Scientist: The target is profilin: MSWDSYISSLTQSEWVDDAVILGATPGQESIWASAPGGWLSGVTAAEVKAILNTDRGKLFCNGVTLAGKRCTVVRDALFVDGQFTMDVKMKTSEKEPDPFSLTIGKSISALIIAKGVKDAHGGKVNPPVFDMALYLRKMNM

The starting minibinder is: LEEIYRILNKERDFSVDELKEALIIMARDPDMPERAADYIHFYKDMAEGKGDEKSARDYKELIDYIKSGDLERFVRKLRSL

Predicted complex (target, then binder):
Amino acid sequence: MSWDSYISSLTQSEWVDDAVILGATPGQESIWASAPGGWLSGVTAAEVKAILNTDRGKLFCNGVTLAGKRCTVVRDALFVDGQFTMDVKMKTSEKEPDPFSLTIGKSISALIIAKGVKDAHGGKVNPPVFDMALYLRKMNM
Amino acid sequence: LEEIYRILNKERDFSVDELKEALIIMARDPDMPERAADYIHFYKDMAEGKGDEKSARDYKELIDYIKSGDLERFVRKLRSL
């Protein structure tokens, strides 16, 4: 099964309109696949490294950045056994007025990121990402 | 701010009462009430996904109190759960 098939699985959700899967291994934070026409393909290795920082309080206080877009942390269980997800919300600006919800999931070797459609709250975006991270962990990935 | 993060992200075992108090602090902070509402909305969605309509209604009421600035009713309702 290709990584593009995993992306298609995420975007089948009515609540998800963009997704990316990246390497979570230090030095290998490259994009494995992304949804066509989205902007999550712009997520950088530096942004991945920041998201994987062990100082989780710093992320809560300062937020995270995804493809240059600043986000506040809503819920962070990215390193919590049995959860492995983090939920963030884009900060609005005049240029980008929509506060989109995003979920970040972590498998053993990958990060899975999905973006919600307009007006989708994090609890709608989270389940497909949670399920995929759990599936990949069961596949030792 | 750091103590709120530790409770919300479950970096240690916290009681339900400790979580409630963290949410109260966030809701009272003029710079953070939307973050408390967003956190609760996440769990409202999860309750709806499970068919737990009572919890979803309780969470909606809490969100409405934050958005209307009725912090007294927010605190009272949250502590009653």

All structures and binding changes here are computed predictions, not laboratory measurements.

Will R73K in the binder let it engage the target more strongly?

Colleague: No, about as strongly, by prediction. Neither arginine nor lysine makes steady target contact from this spot in helix 5. The starting design stays.

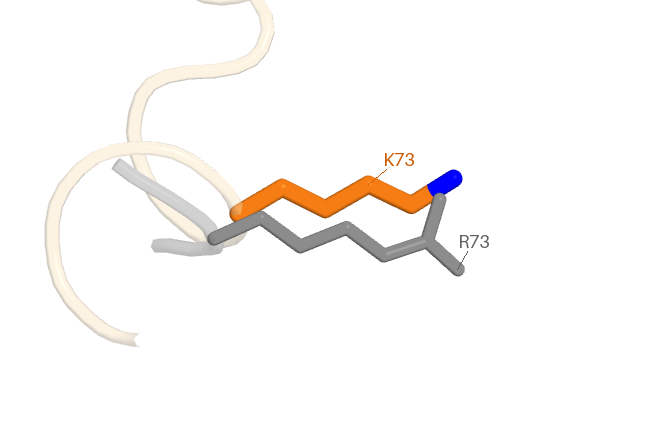
R73K, with no target residue near enough to draw; close-ups show the old side chain gray, the new one orange and target residues blue. Only one of the repeated predictions is pictured each time, with dashes for its possible hydrogen bonds; the text goes by what most predictions agree on, which may be fewer bonds.

Scientist: Does E11D+E34Q+Y39Q improve binding?

Colleague: No, predicted binding is far worse, so we keep the start. The binder's loop residue Glu11 and helix 3 residues Glu34 and Tyr39 originally graze target Arg56, Lys89 and Val74, respectively. The candidate cannot be placed reliably on profilin, so its contacts cannot tell us which mutation is responsible.

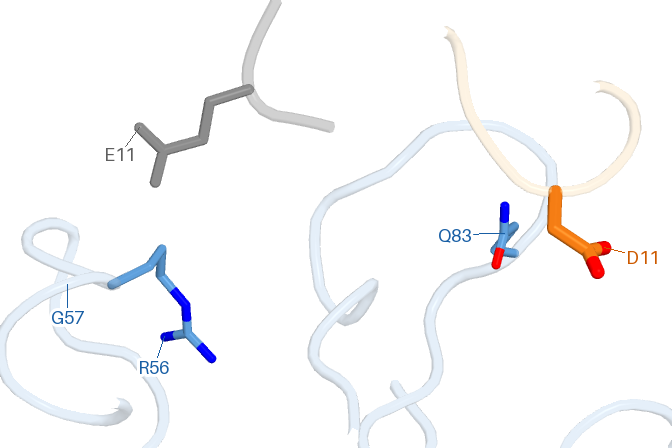
E11D, laid onto the earlier design's pose, with target Arg56, Gly57 and Gln83.

Scientist: How should D17P rank against the starting design?

Colleague: Above it in predicted binding, making it the best design so far. Position 17, in helix 2, has no steady target contact before or after. Proline restricts the backbone and might steady the fold, but the contacts don't explain the gain.

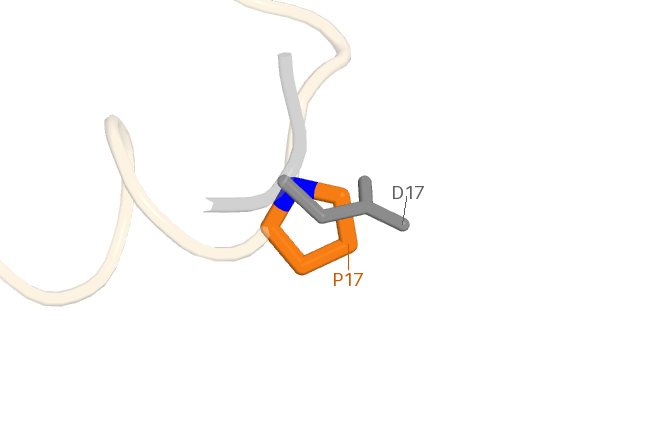
D17P, with no target residue near enough to draw.

Scientist: Does E18A+D29N+R73K give profilin a stronger partner?

Colleague: No, an equivalent one is predicted. These positions, in helix 2, a loop and helix 5, form no lasting target contacts in either design. Binder Met32 newly rests against target Phe60, without evident benefit. We keep D17P alone.

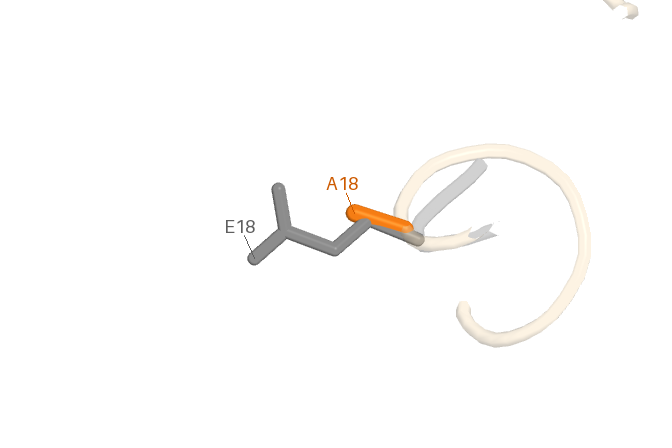
E18A, with no target residue close enough to show.

Scientist: Will R35M+H41T strengthen engagement?

Colleague: No, it is predicted to be far weaker, and both are dropped. In binder helix 3, Arg35 hydrogen-bonds to the backbone of target Phe60 and Val73 and lies against Phe60. Methionine cannot donate those bonds and only brushes both residues. Binder Thr41 still touches target His121 but loses histidine's hydrogen bond to it. Binder Ile4 and Leu8 also leave Phe60. The lost bonds probably matter, though the two mutations' effects cannot be separated.

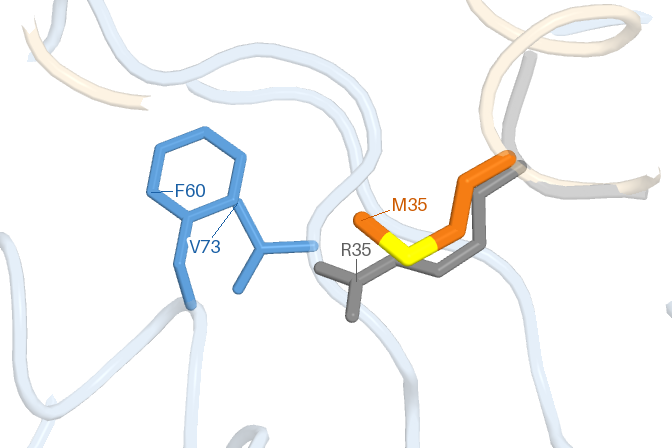
R35M, with target Phe60 and Val73.

Scientist: Does L1M+P33A improve binding?

Colleague: Yes, in the prediction, and this becomes the best design so far. At the binder's N-terminus, Met1 covers target Phe60 and Cys61 as leucine did. Position 33 makes no steady target contact either way, and binder Asn9 loses its hydrogen bond to the backbone of target Asp76. Flexible methionine might fit better, or alanine might suit helix 3, but the contacts settle neither idea.

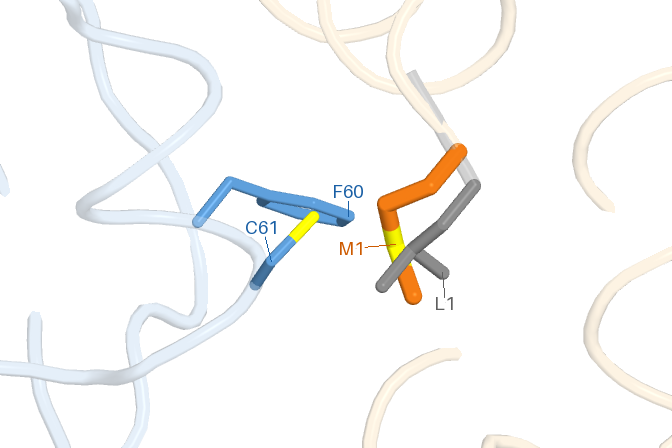
L1M, with target Phe60 and Cys61.

Scientist: Where does E34D rank against the best design so far?

Colleague: Level with it in predicted binding, so Glu34 stays. By now this helix 3 glutamate forms a salt bridge with target Lys89, which the shorter aspartate loses. That bridge seems dispensable, perhaps because binder Asp38 also pairs with Lys89.

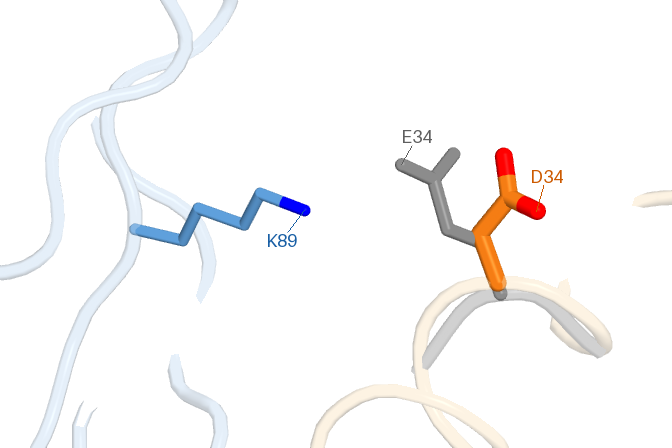
E34D, with target Lys89.

Scientist: Does D45N make a stronger partner?

Colleague: No, a weaker one is expected, and we retain Asp45. From binder helix 3, it hydrogen-bonds to the backbone of target Gly123 and sits against Gly123 and Lys124. Asparagine remains close to both, but bonds to the backbone of target Gly122 instead. These residues begin a target helix, where exposed backbone NH groups and the lysine plausibly favor a negative charge.

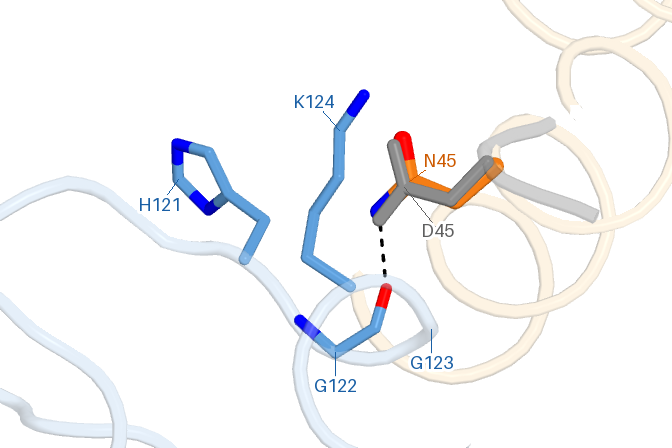
D45N, with target His121, Gly122, Gly123 and Lys124.

Scientist: Will R35Q engage profilin more strongly?

Colleague: No, less strongly, as modelled, so Arg35 stays. Glutamine keeps the hydrogen bond to target Val73's backbone but loses both the bond to target Phe60 and the packing against it. Binder Asn9 gains contact with target Asp76, which doesn't compensate. Arginine's long chain and broad, hydrogen-donating tip apparently let it span both backbone sites.

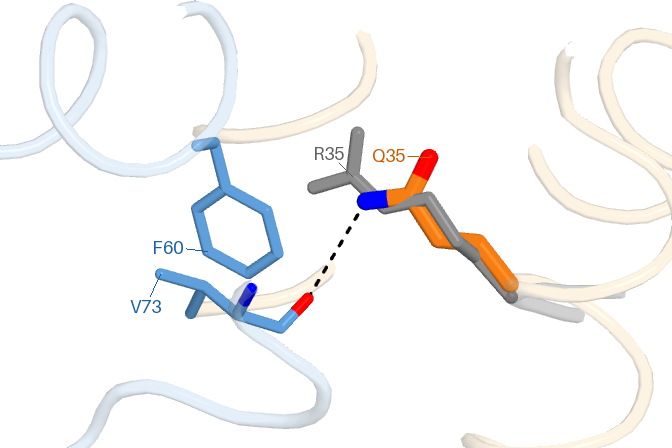
R35Q, with target Phe60 and Val73.

Scientist: Does E11K+Y39R improve binding?

Colleague: No, it worsens predicted binding, and neither is kept. Binder position 11 has no steady target contact with either residue. Arg39 lies against target Val74 and Arg75, where tyrosine only skimmed Val74, while binder Tyr43 loses contact with Arg75. Bringing a positive charge beside that arginine may be costly, but the paired mutations leave this uncertain.

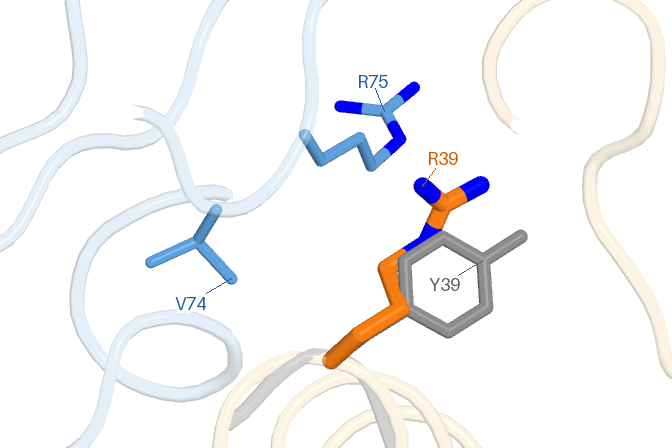
Y39R, with target Val74 and Arg75.

Scientist: How should L8Y+R35K+F42L be ranked?

Colleague: Far below the best design so far in predicted binding, so all are discarded. In binder helix 1, Tyr8 keeps leucine's contact with target Phe60 and adds a hydrogen bond to target Val74's backbone. Lys35 still holds Phe60 but loses the bond to target Val73. In helix 3, Phe42 spans target Arg75, Asp87, Gly122, Gly123 and Asn126, whereas leucine reaches only Arg75 and Asp87.

Elsewhere, binder Arg12 meets target Gln83 and binder Tyr39 meets Arg75, while binder Ile4 leaves Phe60. A flat ring plausibly covers the glycines better than leucine, though no mutation can be blamed alone.

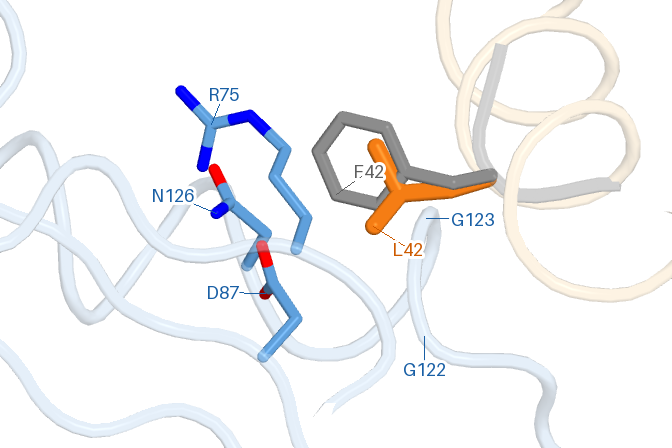
F42L, with target Arg75, Asp87, Gly122, Gly123 and Asn126.

Scientist: Does E11H+R35E+D45E give the target a stronger partner?

Colleague: No, a weaker one is predicted, and we keep none of them. Binder Glu35 loses arginine's contacts, consistent with an acid being unable to donate hydrogen bonds to backbone carbonyls. Glu45 touches target His121 and Gly123 and forms a salt bridge with Lys124, but loses the backbone bond to Gly123.

The binder also shifts. Its previously uninvolved position 11, now histidine, hydrogen-bonds to target Gln83, as do its Asn9 and Arg12. Its Met1 and Ile4 leave target Phe60, and Met1 leaves Cys61 too. The new polar contacts seem a poor trade.

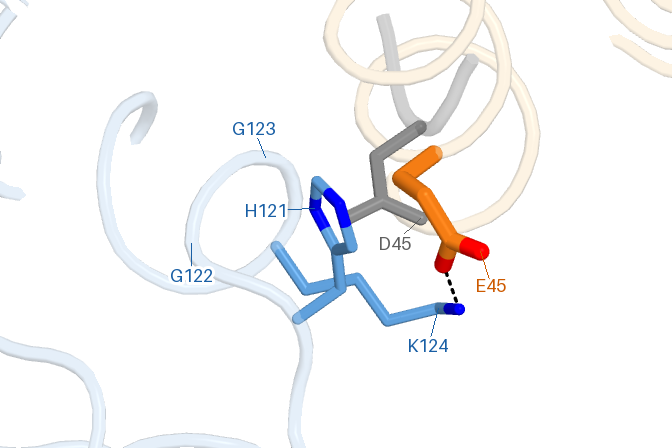
D45E, with target His121, Gly122, Gly123 and Lys124.

Scientist: Will Y5H+R12Q+E61K strengthen engagement?

Colleague: Yes, stronger binding is predicted, giving a new best design so far. In binder helix 1, His5 keeps tyrosine's contacts with target Arg56, Gly57 and Phe60, but not Asp76. Positions 12, in a loop, and 61, in helix 4, have no steady target contact before or after. Binder Glu11 now forms a salt bridge with target Arg75 and touches Ala77, while binder Tyr43 stops resting against Arg75. The bridge may explain the gain, but no single mutation earns the credit.

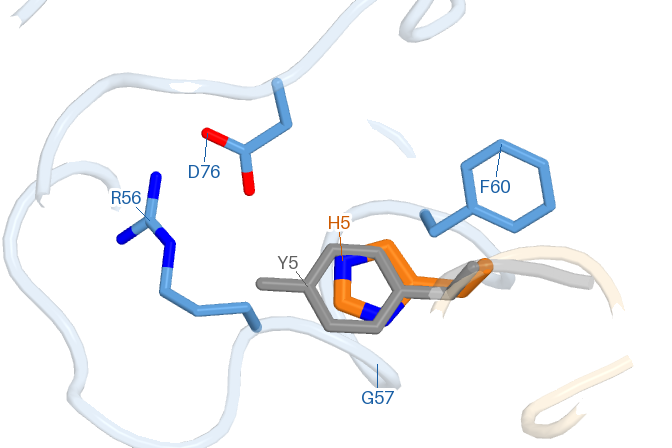
Y5H, with target Arg56, Gly57, Phe60 and Asp76.

Scientist: Does Y39M improve binding?

Colleague: No, predicted binding is far worse, so Tyr39 stays. Methionine makes fuller contact with target Val74, yet binder Glu11 loses target Arg75 and Ala77, and binder Arg35 loses its bond to target Val73. The tyrosine may help position the surrounding interface despite its light contact, which would fit the glutamine and arginine candidates too.

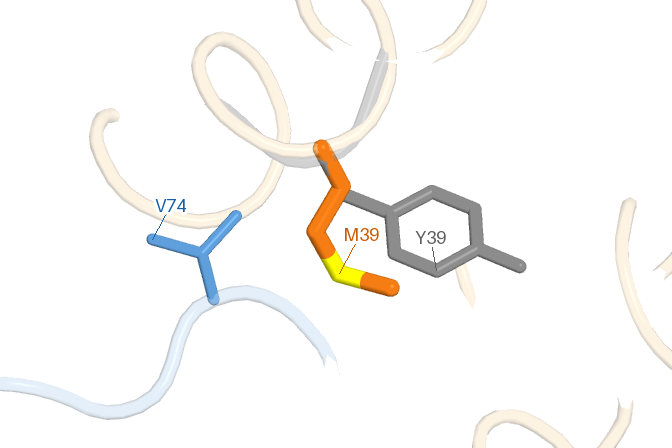
Y39M, with target Val74.

Scientist: Where does D38P rank?

Colleague: Far below the best design so far, by prediction, and it is dropped. Proline still touches target Val74 and Lys89 but loses aspartate's salt bridge to Lys89. Binder Glu34 loses its bridge there too, and binder Glu11 lets go of target Arg75 and Ala77. Binder Arg35 and Tyr43 gain contacts with target Thr72 and Arg75, respectively. Beyond removing the charge, proline may distort helix 3, since it lacks the backbone NH a helix needs.

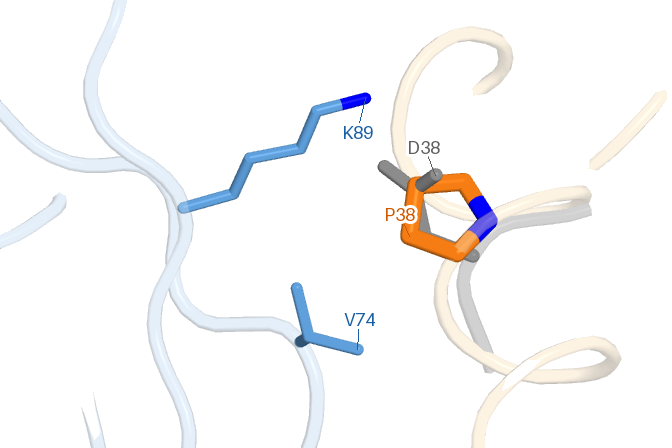
D38P, with target Val74 and Lys89.

Scientist: Does M1E+H41Y make a stronger partner?

Colleague: No, a weaker one is expected, so neither is adopted. Binder Glu1 still touches target Phe60 and Cys61, and Tyr41 still touches target His121. A charge may suit that hydrophobic patch poorly, or tyrosine may be too bulky, but the unchanged contact partners don't tell us.

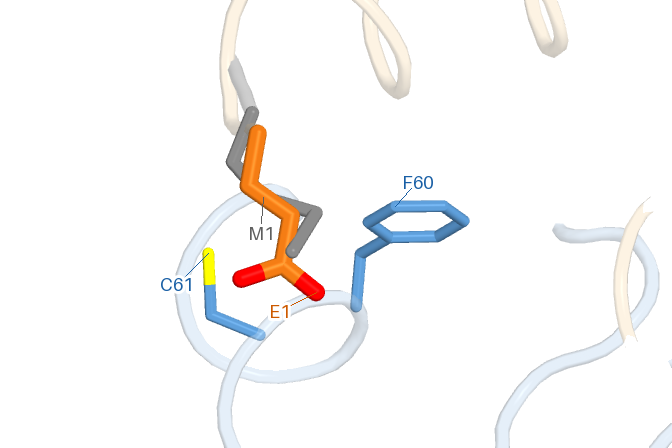
M1E, with target Phe60 and Cys61.

Scientist: Which design is best overall?

Colleague: The one carrying L1M+Y5H+R12Q+D17P+P33A+E61K. Its predicted binding is far better than the start's, with a confidently modelled interface: MEEIHRILNKEQDFSVPELKEALIIMARDPDMAERAADYIHFYKDMAEGKGDEKSARDYKKLIDYIKSGDLERFVRKLRSL

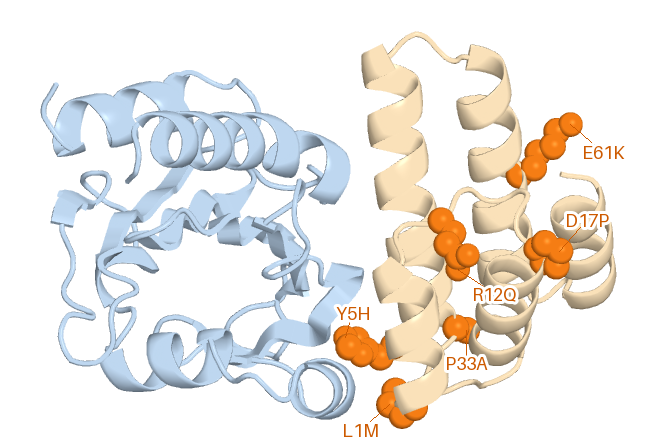
The final complex, with profilin pale blue, the binder pale orange and side chains that differ from the start as orange spheres.

Scientist: What does profilin want from a binder?

Colleague: The predictions favor surrounding target Phe60 with mostly hydrophobic side chains, here binder Met1, Ile4, His5, Leu8 and Met32. Binder helix 3 carries most of the rest: Arg35 bonding to the backbone of target Phe60 and Val73, Tyr39 apparently supporting its neighbors, and Phe42's ring covering the patch around target Arg75 and Gly122. Binder His41 meets target His121, though its importance is never isolated.

They also favor acids facing profilin's positive charges: binder Glu11 at Arg75, Asp38 at Lys89, and Asp45 and Glu48 near Lys124, with Asp45 also bonding to target Gly123's backbone. Binder Glu34 appears more forgiving.

They disfavor replacing binder Arg35 or Tyr39, neutralizing Asp45, and putting proline at position 38. Extra contacts are a poor guide when they come at the cost of these anchors.